Mutating a minibinder against the UPF0102 protein B0F89_11286

Target, UPF0102 protein B0F89_11286 from Campylobacterota (possibly a single domain of it): MIGKTLSKNKGNLAENKACEFLISQNFKIIEKNFYAKKLGEIDIIAKKNSIYHFCEVKSANDYETAVNNISKSKISKLTRSIDYYLQIKNLNTAYTLDAIIVVDEEITHLENITF

Starting minibinder, 68 residues: EQLGKDIARVMELSLRDGLLTDEEVEEEIRKLVKKHFSDKSREERAKIYLKILYIGERMEKDWKAANQ

A model of the two together, with the target as the first chain:
């Protein structure tokens, strides 16, 4: 239980740091932890300049490990979850898939990794 | 041009012959990014890496559909 609690706290902390970073960069947070049923989950949905940004947040002890945790499978699930979101919200809009890498207090926003 | 050929070869080894696991494909792509983009920043290489994974996922989906 303690190990799971610590890991979950690190994940929640990283997502909070990512949201605070996005707000500081003039993004509007639309939704967090959107559940696309069996398809997956979207960590953060934000908007800036009429563009939706669907963000995957990853944290680890170092940058390369965090980036490497974004697997082929995660990308596939994420794209399907985005399609579901756009469908149920009836949105025909410009969007990107982004990665937000959190290592301690260092936050790196990798914009538009699918286009 | 050569990068595209290298990616296609990795995907063929994975899909056609079952020679590479998903993790092995990811590692081969990391090697290709380091080889072809050694002059780019860590962040630029990470973006390129993730874009290539996305492209590979699309190629895998197309290949499976064509071979059903």
């Amino acid at each position: 239980m303690i190990g799971k609690t610590l890991s979950k706290n690190k994940g929640n902390l990283a997502e909070n740091k990512a949201c605070e970073f996005l707000i500081s960069q003039n993004f509007k947070i639309i939704e967090k932890n959107f559940y696309a049923k069996k398809l997956g989950e979207i960590d953060i949905i934000a908007k800036k300049n009429s563009i939706y940004h669907f963000c995957e947040v990853k944290s680890a002890n170092d940058y390369e490990t965090a980036v490497n945790n974004i697997s082929k499978s995660k990308i596939s699930k994420l794209t399907r979850s985005i399609d579901y979101y756009l469908q149920i919200k009836n949105l025909n809009t410009a969007y990107t898939l982004d990665a937000i890498i959190v290592v301690d207090e260092e936050i790196t926003h990798l914009e538009n990794i699918t286009f | 041009e050569q990068l595209g050929k290298d990616i296609a070869r990795v995907m063929e080894l994975s899909l056609r012959d079952g020679l590479l696991t998903d993790e092995e494909v990811e590692e081969e792509i990391r090697k290709l990014v380091k080889k072809h983009f050694s002059d780019k920043s860590r962040e630029e290489r990470a973006k390129i890496y993730l874009k290539i994974l996305y492209i590979g996922e699309r190629m895998e989906k197309d290949w499976k559909a064509a071979n059903q």

The site combined the target's helices and loop from Tyr63 to Thr79 with the strand and tail from Glu106 to Phe115. Binder helix 3 lay across a largely hydrophobic surface that included target Val67, Ile70, Ile75, Leu110 and Ile113, while helix 2 met a polar edge at target Asn68 and Lys72.

All structures and binding effects described here were predicted by computer, not measured. Each variant was made from, and compared with, the best design so far, called the parent.

1. E26Q left predicted binding about the same, and the parent was kept. In binder helix 2, Glu26 had rested against target Lys72 and hydrogen-bonded to its backbone. Glutamine preserved that bond and leaned on target Ser71 instead, suggesting that the negative charge was dispensable.

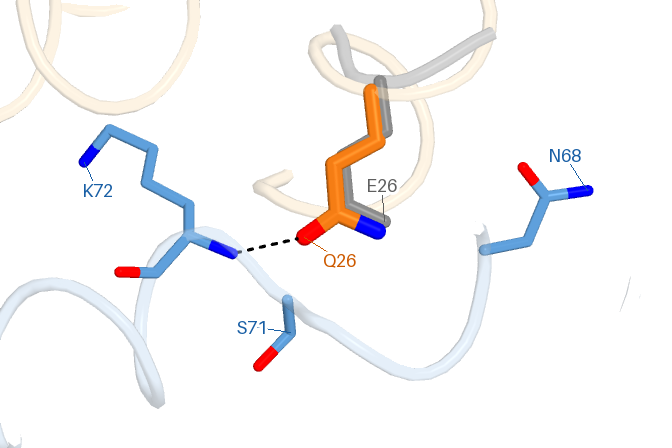
E26Q beside target Asn68, Ser71 and Lys72, with the old side chain in gray, the new one in orange and target residues in blue. Throughout, dashed lines are the polar contacts of just the one model drawn; the discussion ignores those that don't recur across predictions.

2. E26N+R42F+L50K was a far poorer predicted binder, and it could not be placed reliably on the target. In the parent, binder Arg42 formed a salt bridge with target Glu106, and binder Leu50 sat against target Ile70 and Ile113. Burying a charged lysine among those isoleucines was a plausible cause, though the three mutations were not separated.

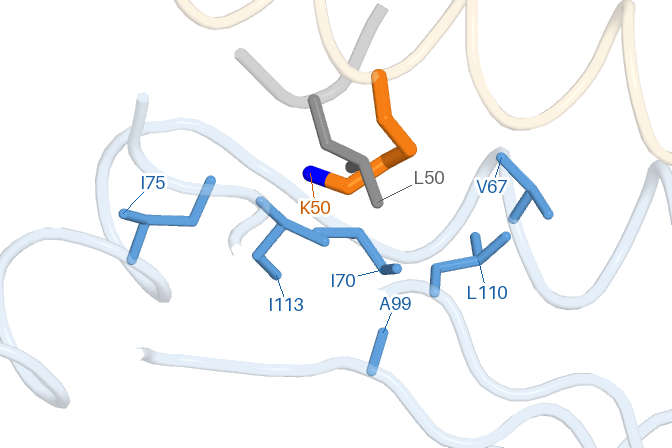
L50K with target Val67, Ile70, Ile75, Ala99, Leu110 and Ile113.

3. R42M+K51H, both in helix 3, ranked level with the parent and was not carried forward. Binder Met42 still touched target Tyr63 but could not make the salt bridge to Glu106. Binder Lys51 had contacted target Ile113 and hydrogen-bonded to the Phe115 backbone, and histidine swapped those roles. Neither positive charge appeared essential.

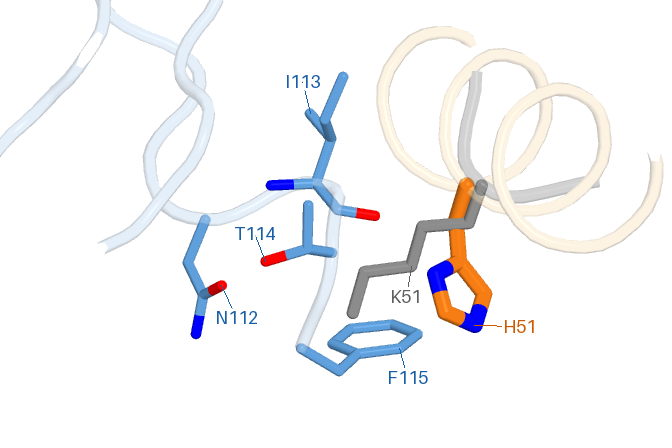
K51H beside target Asn112, Ile113, Thr114 and Phe115.

4. With L50H+K51Q, predicted binding was much weaker. No dependable model of the complex emerged, so the new contacts were unknown. Both original binder residues had touched target Ile113. Since position 51 had already accepted one substitution, the likelier problem was a polar histidine ring in the hydrophobic spot that leucine had filled.

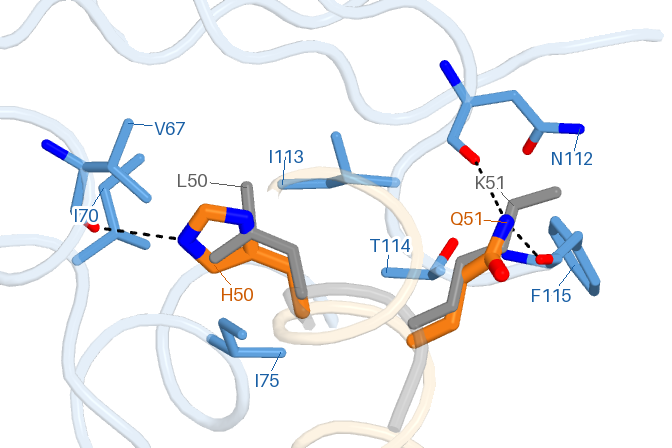
L50H+K51Q with target Val67, Ile70, Ile75 and Asn112 through Phe115.

5. E26H+A46M ranked lower than the parent, and its position on the target was uncertain. The binder's small Ala46 had fitted against target Tyr63 and Val67, where methionine may have been too long to let helix 3 settle. Histidine could also have disturbed the hydrogen bond to the backbone of target Lys72.

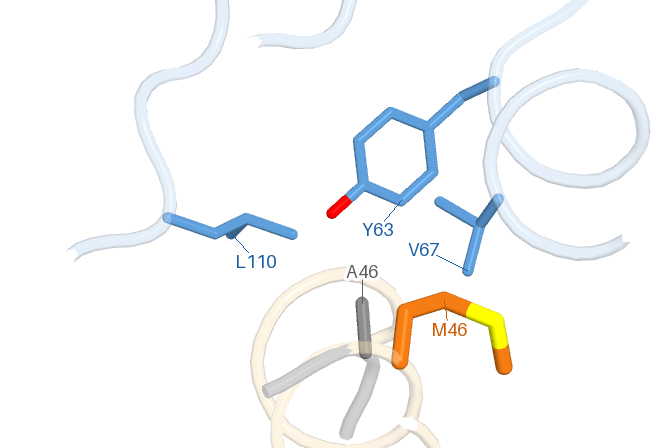
A46M beside target Tyr63, Val67 and Leu110.

6. L50P was predicted to be severely damaging, and it gave no trustworthy bound arrangement. Here the loss belonged to binder position 50 alone. Proline lacks the backbone hydrogen that a helix needs, so it probably distorted helix 3 as well as removing leucine's packing against target Ile70 and Ile113.

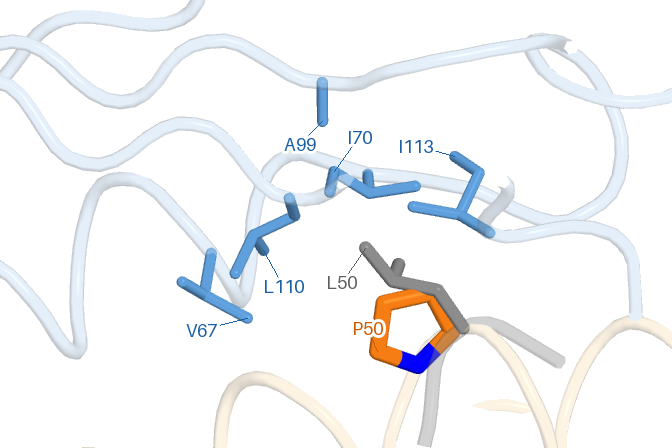
L50P with target Val67, Ile70, Ala99, Leu110 and Ile113.

7. E26S+Y49K made little difference to predicted affinity, so the parent stayed. Binder Ser26 had no lasting hold on the target, while Lys49 hydrogen-bonded to target Asn68, which tyrosine had only grazed. Binder Asp22 traded its salt bridge with target Lys72 for hydrogen bonds to Ser73. These and other shifts in packing seemed to cancel out.

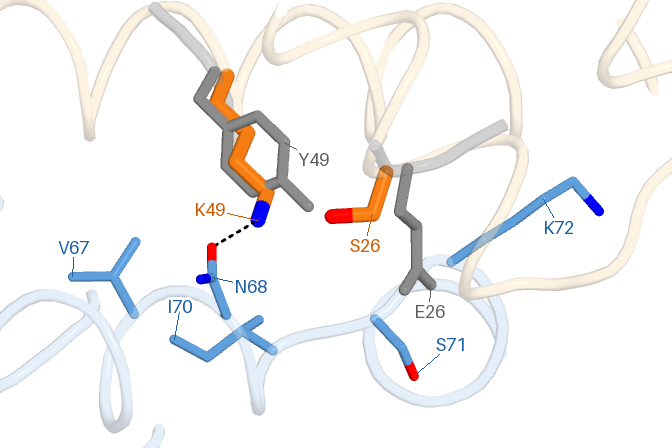
E26S+Y49K with target Val67, Asn68, Ile70, Ser71 and Lys72.

8. E60Q was predicted to be tolerated, with no gain to carry forward. The salt bridge from binder Glu60 in helix 3 to target Lys72 became a hydrogen bond, and binder Glu43 lost touch with target Thr108. A neutral polar partner apparently served the lysine about as well as a charged one.

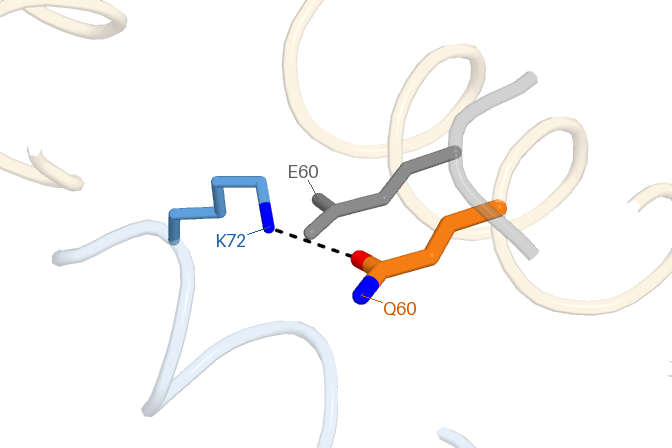
E60Q beside target Lys72.

9. D22E ranked alongside the parent and did not replace it. The longer acid in helix 2 still lay against target Lys72, but exchanged the salt bridge for a hydrogen bond to the backbone of target Ser73. Binder Glu26 and Glu43 each lost some packing, at no evident net cost.

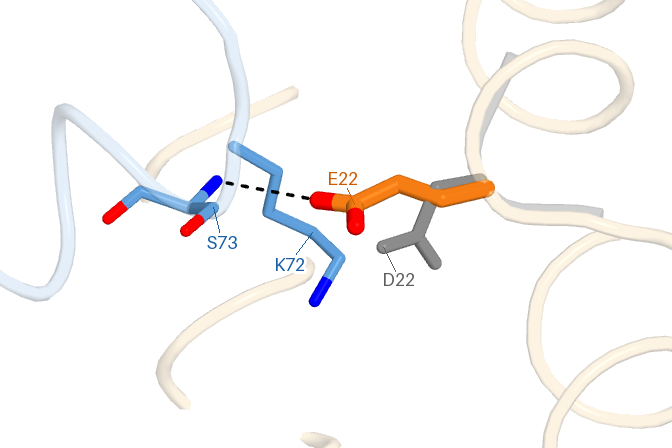
D22E beside target Lys72 and Ser73.

10. Predicted affinity was lower for L50F+K51L. Binder Phe50 reached target Val67 and Ile75 in addition to Ile70 and Ile113. However, binder Leu51 only brushed the target's tail and lacked the backbone bond to Phe115, and binder Tyr54 came away from target Ile75. The ring may have crowded the interface, or the missing hydrogen bond may have mattered more.

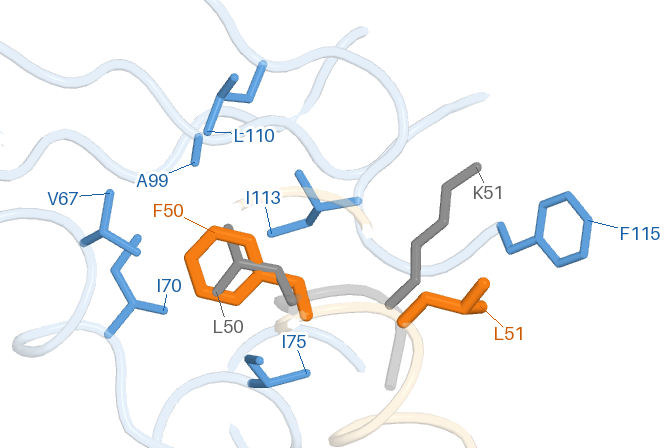
L50F+K51L with target Val67, Ile70, Ile75, Ala99, Leu110, Ile113 and Phe115.

11. V25E left predicted binding essentially unchanged and was set aside. Valine in helix 2 had scarcely reached target Lys72, whereas glutamate lay against it and formed a salt bridge, as binder Glu26 lost its packing there. With binder Asp22 and Glu60 already paired to that lysine, another acid may have had little to add.

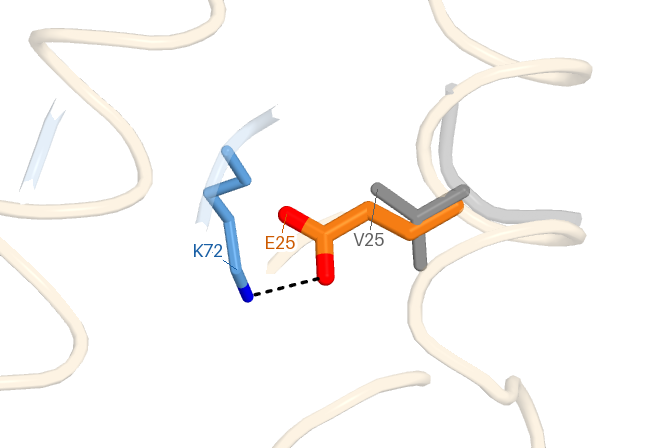
V25E beside target Lys72.

12. D22E+E57D was a better predicted binder and became the parent. In helix 3, the shorter Asp57 kept glutamate's contact with target Ser76 and added a hydrogen bond to it, while binder Glu22 formed a salt bridge with target Lys72. Because D22E alone had been neutral, the gain probably came from E57D or from the pairing.

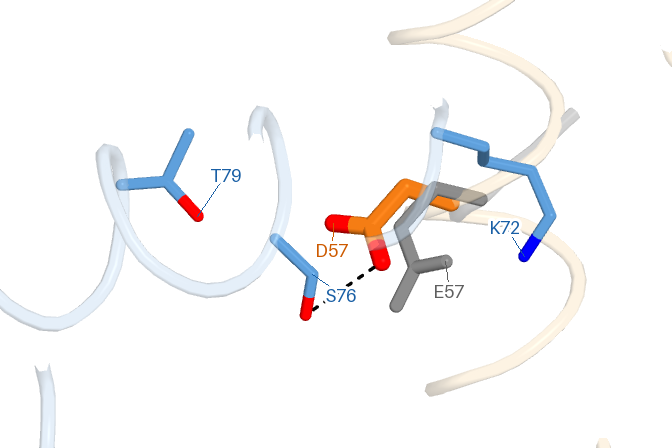
E57D beside target Lys72, Ser76 and Thr79.

13. With E1S, predicted binding was much stronger, and this variant became the parent. Neither glutamate nor serine at the binder's N-terminus made a persistent contact with the target, so the interface did not explain the result. Serine often caps the start of a helix, but any such role here was conjecture.

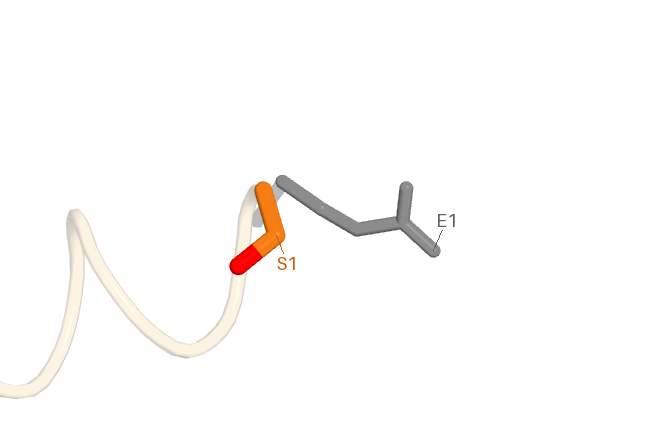
E1S, with no target residue near enough to be drawn.

14. D57N was predicted to be advantageous and was carried forward. Asparagine stayed against target Ser76 but moved its hydrogen bonding to the side chain and backbone of target Lys72. Binder Met11 and Glu26 gained packing on that lysine, while binder Tyr54 left target Thr79. Unlike aspartate, an amide can both donate and accept hydrogen bonds, which may have suited this polar edge.

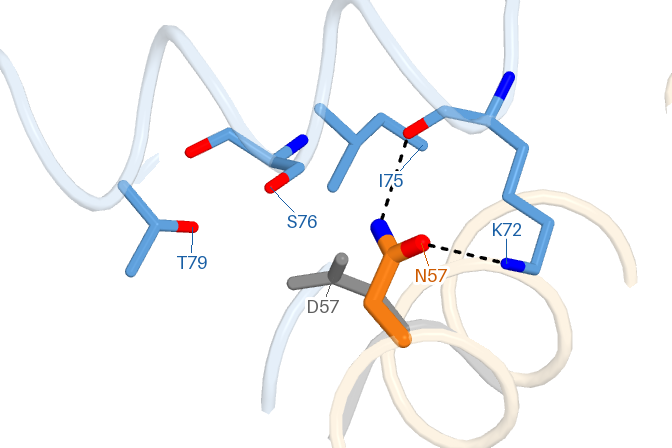
D57N with target Lys72, Ile75, Ser76 and Thr79.

15. E22D+A46L ranked far lower than the parent. Binder Leu46 touched target Val67 and Leu110 but lost alanine's contact with Tyr63, and binder Arg42 switched its salt bridge from target Glu106 to Glu64. Binder Asp22 gave up hydrogen bonds to target Ser73 for a salt bridge with Lys72. The two acids had been interchangeable in variant 9, so bulk at position 46 was the likelier cause, consistent with variant 5.

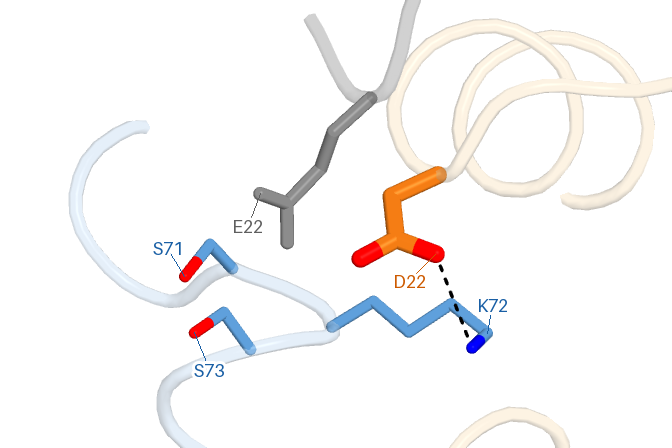
E22D beside target Ser71, Lys72 and Ser73.

16. Predicted affinity was higher for E26D+I29F+K47M, which became the parent. Binder Met47 replaced lysine's hydrogen bond to the target backbone with broader packing across target Leu110, Glu111 and Ile113, a reasonable fit for a flexible nonpolar chain. In helix 2, Asp26 kept the backbone bond to target Lys72, and Phe29 just reached that lysine. Binder Tyr49 and Leu53 also engaged target Ile70, while binder Glu22 let go of target Lys72 and Ser73. No single mutation could be credited.

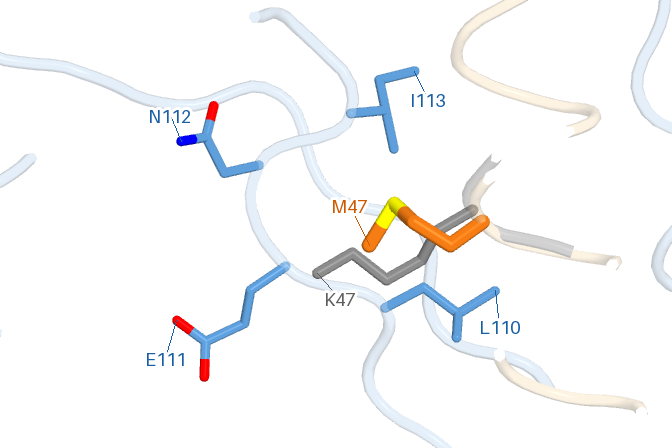
K47M beside target Leu110, Glu111, Asn112 and Ile113.

17. M47H was predicted to be tolerated but no better, so methionine stayed. Histidine kept the contact with target Ile113 and restored the hydrogen bond to the backbone of target Glu111, while losing the packing on Leu110 and Glu111. The polar bond seemed to compensate for the reduced nonpolar contact.

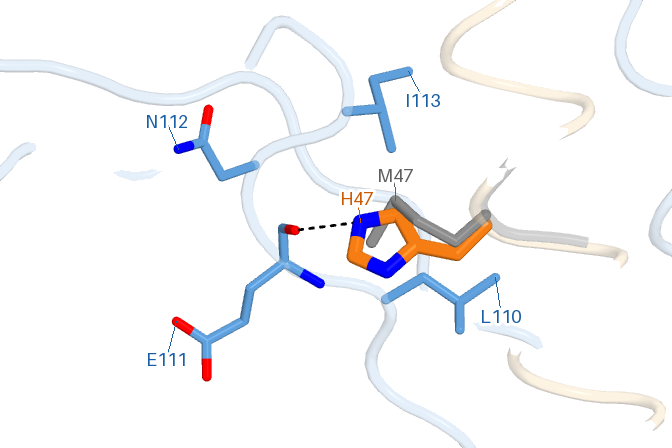
M47H beside target Leu110, Glu111, Asn112 and Ile113.

18. F29T made predicted binding much weaker. Binder Phe29 had only skimmed target Lys72, and threonine made no stable contact, so the direct loss was small. Elsewhere, binder Met11, Leu53 and Tyr54 lost their respective contacts with target Lys72, Ile70 and Thr79, although binder Asn57 regained bonds to the lysine. A large hydrophobic residue at position 29, such as phenylalanine or the earlier isoleucine, may have braced the binder's own helices.

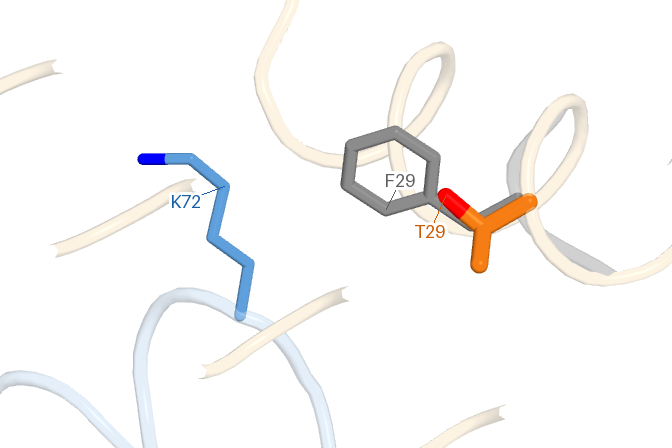
F29T beside target Lys72.

The best design overall was variant 16, a far better predicted binder than the start, from which it differed by E1S+D22E+E26D+I29F+K47M+E57N.

Final sequence: SQLGKDIARVMELSLRDGLLTEEEVDEEFRKLVKKHFSDKSREERAMIYLKILYIGNRMEKDWKAANQ

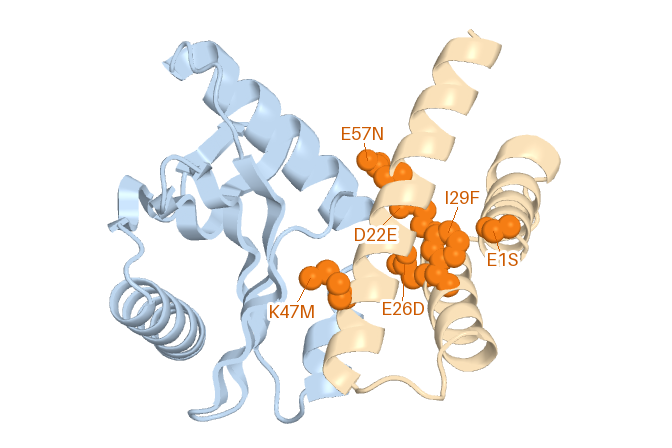
The final complex, with the target in pale blue, the binder in pale orange and side chains that differ from the start as orange spheres.

Against this target, the predictions favored a helix with a closely fitted hydrophobic face. In the final model, binder Leu50 lay on target Ile70 and Ile113, while binder Leu53 and Tyr54 covered the area around target Ile75. Binder Ala46 sat against target Tyr63 and Val67. Leucine at 50 and a small residue at 46 looked worth preserving, since every variant that changed either ranked lower, though usually with other mutations present. Along the target's strand and tail, binder position 47 accepted methionine or histidine, and position 51 lysine or histidine.

At the polar edge around target Lys72 and Ser76, the predictions favored a short hydrogen-bonding side chain at binder position 57, preferably asparagine, which bonded to the serine in the final model. Binder positions 22, 26 and 60 each accepted more than one polar residue, and individual salt bridges seemed to matter little. Serine at position 1 and a large hydrophobic residue at 29 were also favored despite little or no target contact. The clearest things to avoid were proline at 50 and threonine at 29, followed, on the evidence of combined mutations, by charged or aromatic residues at 50 and extra bulk at 46.